The starting design was a 68-residue minibinder set against a GNAT-family acetyltransferase from Erysipelothrix.

Target sequence: MKKVNIDDLRNHQFQDAFIEYFQEFGYQIPENDVFFETMNNEQDNKVLAYEADGKLIAFIMFRLERFTNWFFSEEVVFVRELWVKKSYRNTGMASKLLIEVEAFAQRNQRFKLILTTDSADDLYLKNGYILDQSYTAKNNYSVYIKYLPFR

Starting binder: MKRREVEVNGVRYVVEFYPDGTVNVRRASDPEPFTFRVSDTADTSEERAKRFAESYIYFVFRQGSPFS

Structure prediction before any mutation:
């Protein structure tokens, strides 16, 4: 398997993988070109993926995010999407992608990761994420946070 | 400008198509729109407006997109 970084989310391999991801859960992508153009322009989203046989079989989408108000700011890594193709599940691939994003976070001087999930609680708990009840997510999913060692 | 009101999963959305390629989408109960940019707005059908409402749900609320 080959590790791939994708900075342009209009990339056809990524679009095919994202469509497969949505289809697995019964969703359709409306207006494909508009959808992926919007995603590509929605802040600095980054994708790290694994490739097998010319196709992406797992990916994590994440970005540097700043929470701010008039007095405070907090800089985090927001994990937006995490997907592993069904046939490659339970092989540790999701955890490997999380580890890579945590390394990215440290390289960028971010020591907190945040995400939401409605179904993958056990994955995040096993990876050292903690359920945080002080955040209210717009999608009403559970919020998980991981703090990294400073440095 | 052409305005459509559409319903997705029991929630009403307002979709506004502008000649300059702007498409604004909001929930009917929410005054703040999300803006899409498209190459043309000649098709202002209810079907297209529904597709924009579905995209809006993903980008604003992430509803209908599973996290794993």
């Amino acid at each position: 398997m080959k590790k791939v970084n994708i900075d342009d989310l209009r990339n056809h391999q990524f679009q095919d993988a994202f469509i497969e991801y949505f289809q697995e859960f019964g969703y359709q992508i409306p207006e494909n070109d508009v959808f992926f153009e919007t995603m590509n322009n929605e802040q600095d989203n980054k994708v790290l993926a694994y490739e097998a046989d010319g196709k992406l079989i797992a990916f994590i989408m994440f970005r540097l995010e700043r929470f701010t108000n008039w007095f405070f700011s907090e800089e985090v890594v927001f994990v937006r999407e995490l997907w592993v193709k069904k046939s490659y599940r339970n092989t540790g691939m999701a955890s490997k992608l999380l580890i890579e994003v945590e390394a990215f976070a440290q390289r960028n001087q971010r020591f907190k990761l945040i995400l939401t999930t409605d179904s993958a609680d056990d994955l995040y708990l096993k990876n050292g994420y903690i359920l945080d009840q002080s955040y209210t997510a717009k999608n009403n999913y559970s919020v998980y946070i991981k703090y990294l060692p400073f440095r | 400008m052409k305005r459509r009101e559409v319903e997705v999963n029991g929630v009403r959305y307002v979709v506004e198509f502008y000649p300059d390629g702007t498409v604004n989408v909001r929930r009917a109960s929410d005054p703040e729109p999300f803006t899409f940019r498209v190459s043309d707005t000649a098709d202002t059908s209810e079907e297209r407006a529904k597709r924009f409402a579905e995209s809006y749900i993903y980008f604003v609320f992430r509803q209908g997109s599973p996290f794993s």

The binder's fourth strand laid Phe34, Phe36 and Val38 along the target helix bearing Val34 and Thr38. Its own helix paired Arg48 and Arg51 with target Glu31 and placed Tyr58 and Phe59 around target Phe35 and Met39. Its tail loop reached target Arg80 and Glu81. All structures and outcomes here were computed, and none has been tested experimentally.

## Step 1: F59N

With F59N, predicted affinity fell sharply. The binder's phenylalanine had rested against target Phe35, Thr38 and Met39, and the variant could not be placed reliably. A small, polar asparagine probably covers this largely hydrophobic patch poorly.

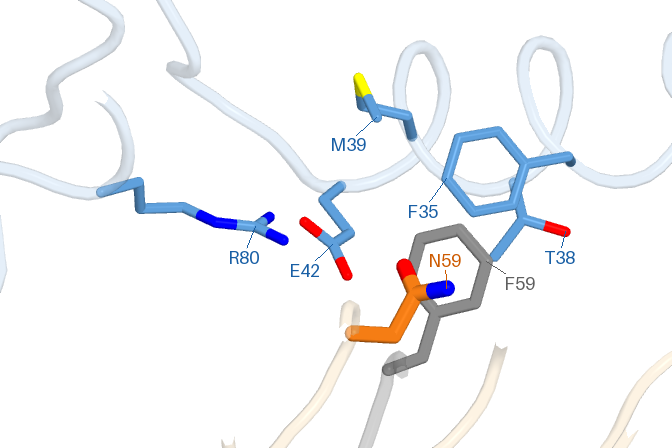
F59N, with the old side chain in gray, the new in orange, and target residues including Phe35, Thr38 and Met39 in blue. These views use one predicted model apiece and draw its polar contacts as dashes; only those that persist from model to model count as bonds in the text.

## Step 2: R51Y

R51Y ranked lower than the start. Binder Arg51 had lain against target Pro30 and formed a salt bridge with Glu31, which neutral tyrosine cannot do. The variant's position was uncertain, so lost charge could not be distinguished from an ill-fitting ring.

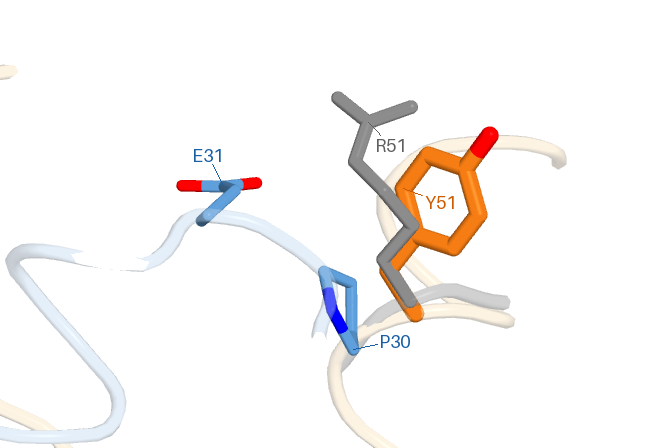
R51Y beside target Pro30 and Glu31.

## Step 3: F36A

The strand edit F36A made the modelled interaction much weaker. The ring had covered target Val34 and Thr38, and no dependable arrangement emerged without it. Alanine's methyl group is probably too short to span that surface.

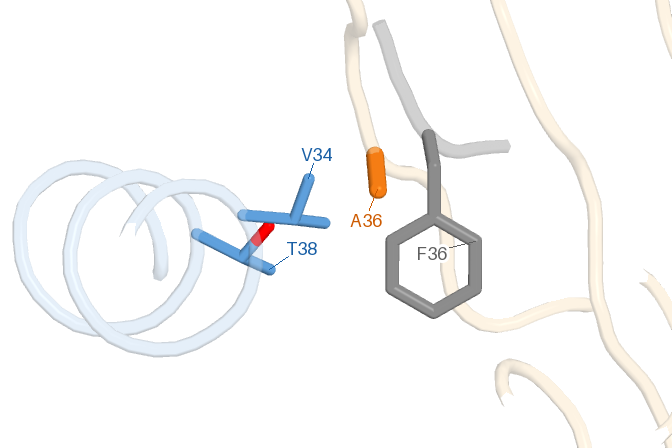
F36A opposite target Val34 and Thr38.

## Step 4: R62S

R62S, in the tail, left the ranking about level and was not kept. The arginine had touched target Phe78, formed a salt bridge with Glu81 and hydrogen-bonded to the backbone of Arg80, close to that residue's positive charge. Serine only grazed target Asn139, but binder Gln63 moved against target Phe78 and Arg80. That substitute contact and reduced repulsion may have offset the losses.

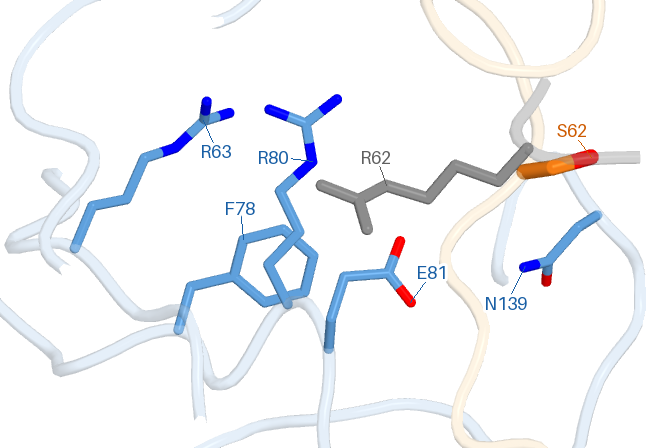
R62S with target Phe78, Arg80, Glu81 and Asn139.

## Step 5: R48K and E54W

The calculation disfavored the helix pair R48K and E54W. Binder Arg48 had formed a salt bridge with target Glu31, while binder Glu54 hardly reached target Pro30. Lysine keeps the charge with less reach, and tryptophan adds considerable bulk. Either could have hurt, and the modelled complex was too uncertain to tell.

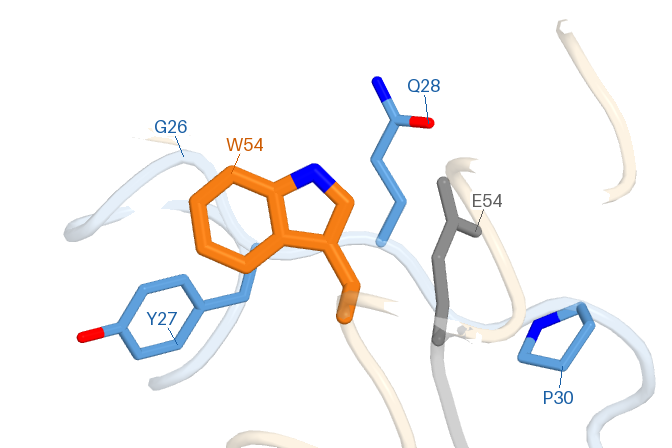
E54W near target Gly26, Tyr27, Gln28 and Pro30.

## Step 6: P66F

Predicted affinity held roughly steady with P66F. The tail proline had contacted target Tyr21 and Phe25, whereas phenylalanine met Leu82 and Tyr124. A hydrogen bond to the backbone of target Arg80 passed from binder Arg62 to Gly64. The tail seemed to trade comparable contacts, and the start remained the current lead.

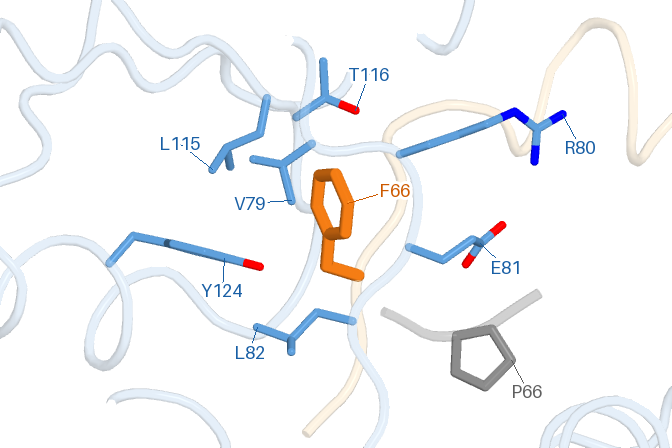
P66F near target Leu82 and Tyr124, with the old binder overlaid on the new pose.

## Step 7: F36L and S65R

Together, F36L and S65R lowered predicted affinity. Leucine is hydrophobic but may not cover target Val34 and Thr38 as the ring did. Arginine put a long, charged chain where binder Ser65 had skimmed target Tyr21, Glu81 and Tyr141. No trustworthy placement resulted, and the two effects could not be separated.

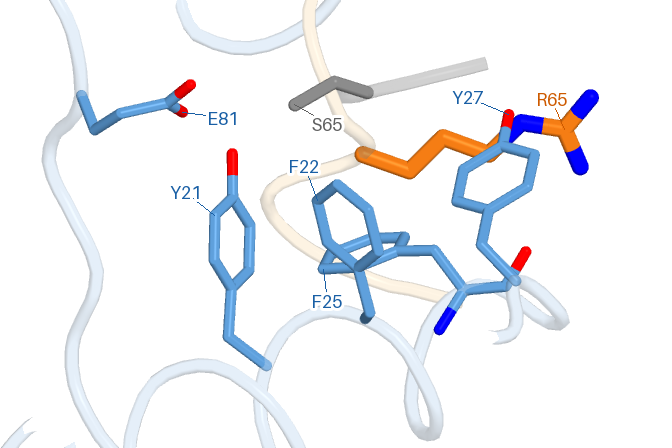
S65R overlaid on the earlier pose, near target Tyr21, Phe22, Phe25, Tyr27 and Glu81.

## Step 8: F59I and F67Q

F59I with F67Q ranked far lower. Branched isoleucine replaced the ring facing target Phe35, Thr38 and Met39, and glutamine replaced a tail ring only loosely touching target Glu81, Ser119 and Ala120. The variant's placement was unresolved. Step 1 makes position 59 a suspect, though either edit could have contributed.

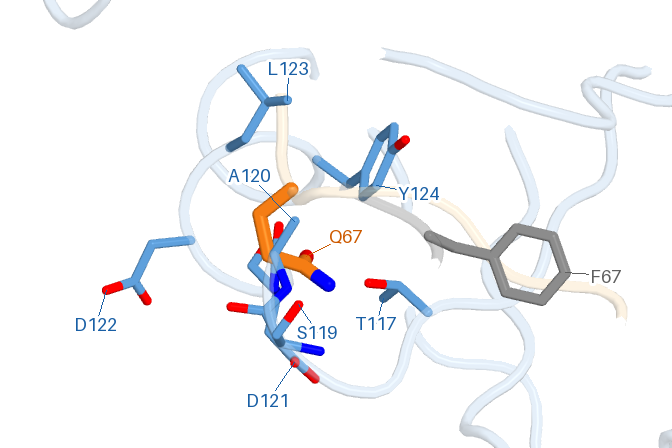
F67Q overlaid on the earlier pose, near target Ser119, Ala120 and Tyr124.

## Step 9: F36S

F36S weakened the modelled interaction. Again the binder had no clear position without its ring over target Val34 and Thr38, suggesting that a broad nonpolar face matters there. The contacts do not explain why serine cost less than alanine.

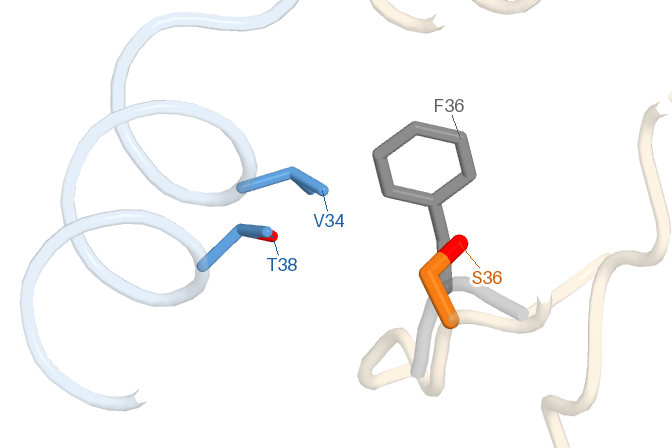
F36S overlaid on the earlier pose, beside target Val34 and Thr38.

## Step 10: E54K and F61E

Predicted affinity rose with E54K and F61E, and this variant became the current lead. On the binder's helix, Lys54 settled against target Pro30, while Glu61 kept little of phenylalanine's contact with target Lys138. Binder Pro66 gained target Phe22, binder Val38 left target Val34, and binder Arg62 lost its hydrogen bond to target Arg80.

Lysine's long hydrocarbon stem may suit proline, and glutamate may attract Lys138 from a distance, but neither edit was tested alone.

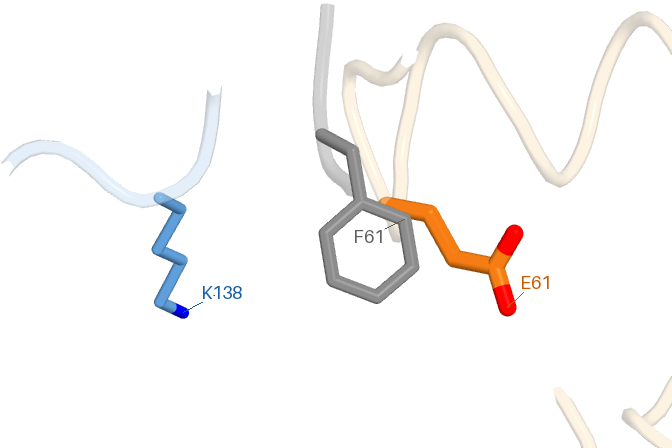
F61E beside target Lys138.

## Step 11: F52K

F52K was strongly disfavored against the current lead. This helix phenylalanine had leaned on target Glu31, so lysine might look like a natural partner, yet the variant found no convincing fit. The ring's flat, nonpolar surface probably mattered more than a possible charge pair.

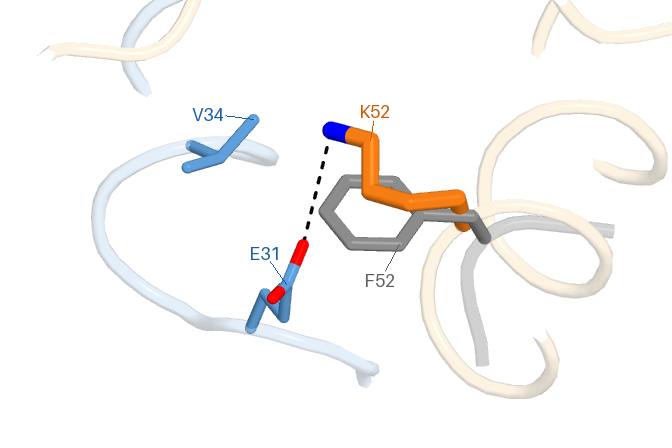
F52K beside target Glu31 and Val34.

## Step 12: R51N and S65F

Combining R51N and S65F made little difference to the ranking, and neither was carried forward. Binder Asn51 still touched target Pro30 but lost the salt bridge to Glu31. In the tail, Phe65 nestled among target Tyr21, Phe22, Phe25 and Tyr27. An aromatic gain may have cancelled an electrostatic loss.

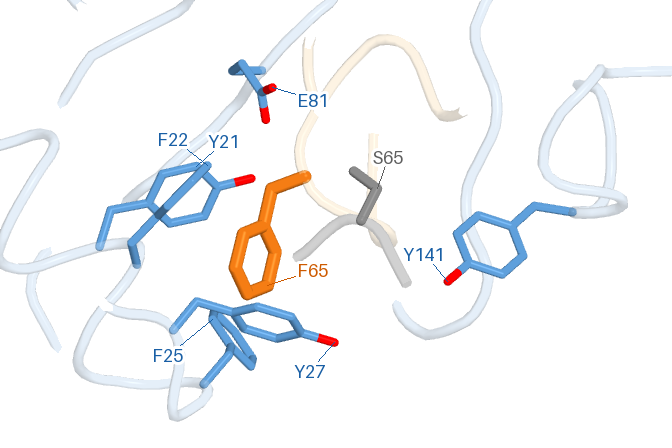
S65F with target Tyr21, Phe22, Phe25 and Tyr27.

## Step 13: S65N

S65N ranked higher and joined the current lead. Serine had only brushed target Tyr141, whereas asparagine lay against Tyr27, and the binder shifted. Its Arg62 met target Lys138, and backbone hydrogen bonds linked binder Arg62 to target Asn139 and binder Phe67 to target Gln28.

A better-anchored tail plausibly outweighed the packing lost between binder Arg48 and target Glu31, and between binder Tyr58 and target Met39 and Arg80.

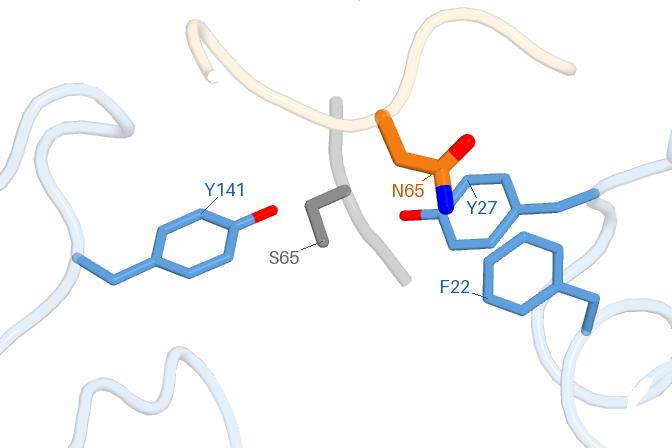
S65N with target Phe22, Tyr27 and Tyr141.

## Step 14: G64E and S68F

The tail edits G64E and S68F reduced predicted affinity. Glycine had sat just within reach of target Asn139 and serine against Tyr27, but neither replacement held a consistent contact. The binder moved, and its Phe67 lost target Phe35 and the hydrogen bond to Gln28. The tail may need glycine's flexibility, a small last residue, or both.

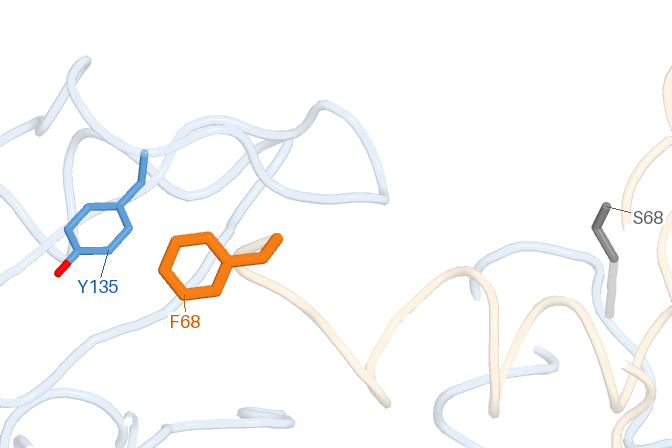
S68F near target Tyr135, with the old binder overlaid on the new pose.

## Step 15: F34Y

F34Y added only a hydroxyl to the strand, and the modelled interaction became far weaker. Both rings touched target Thr38, so the local contact does not explain the drop. Elsewhere, the binder's helix regained some packing, but its tail lost the backbone hydrogen bonds to target Gln28 and Asn139, suggesting an indirect cost.

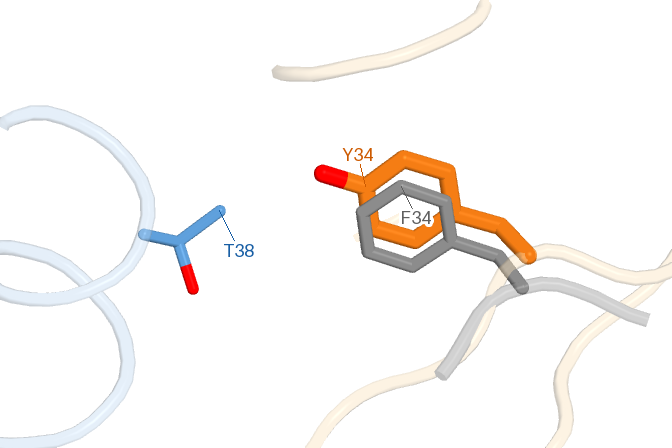
F34Y beside target Thr38.

## Step 16: S55L

S55L raised predicted affinity greatly and was adopted into the current lead. The helix serine had scarcely reached target Pro30. Leucine fitted against Pro30, Glu31, Val34 and Phe35, while binder Arg48 and Arg51 gained packing against target Glu31. The larger hydrophobic side chain probably filled a gap in the middle of the interface.

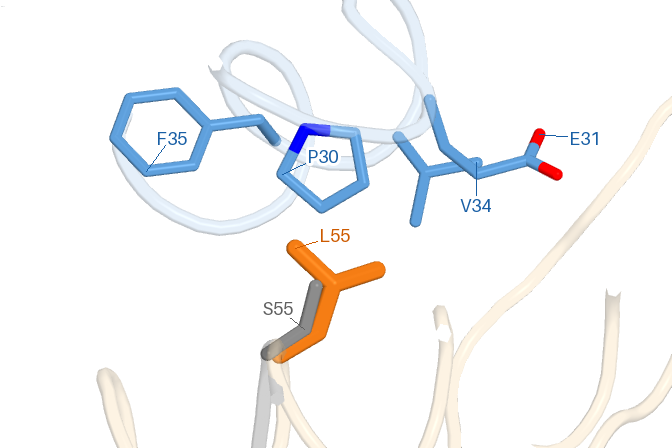
S55L with target Pro30, Glu31, Val34 and Phe35.

## Step 17: F59E and S68Y

F59E plus S68Y ranked far below the current lead. Binder Glu59 still touched target Phe35 and Thr38, but lost Met39 and brought a negative charge close to Glu42. The binder shifted, and its Arg62 lost a salt bridge to that same glutamate.

Binder Ser68 had lightly touched target Gly26 and Tyr27, whereas tyrosine reached Ala94, Ala120 and Leu123 and made a backbone hydrogen bond with Asn90. Repulsion and lost hydrophobic cover at position 59 are plausible causes, though the edits were not separated.

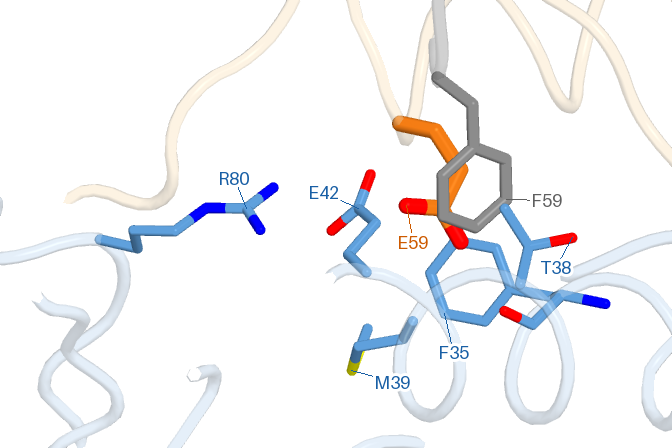
F59E with target Phe35, Thr38, Met39 and Glu42.

## What this target wants

The best design came from step 16. It carried E54K, S55L, F61E and S65N, and ranked far above the start.

Final binder: MKRREVEVNGVRYVVEFYPDGTVNVRRASDPEPFTFRVSDTADTSEERAKRFAKLYIYFVERQGNPFS

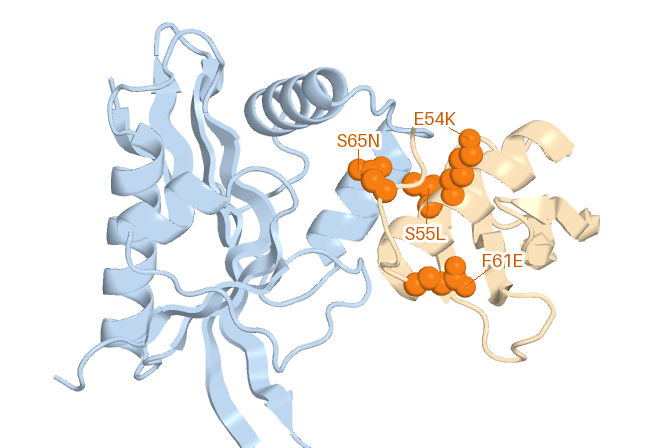
The final complex, with the target in pale blue, the binder in pale orange and side chains that differ from the start as orange spheres.

The predictions favor hydrophobic cover over the target's stretch from Pro30 to Met39. On the binder, that means leucine at 55 and phenylalanine at 34, 36, 52 and 59, with Tyr58 against target Phe22 and Phe35. At the edge, they favor keeping binder Arg48 and Arg51 paired with target Glu31. Binder Lys54 and Glu61 were favored as a pair.

The tail tolerated more variety, but ranked best with Asn65 against target Tyr27 and the backbone of Phe67 bonded to target Gln28. The calculations argue against small side chains at binder position 36, lysine at 52, polar or acidic residues at 59, and even an added hydroxyl at 34.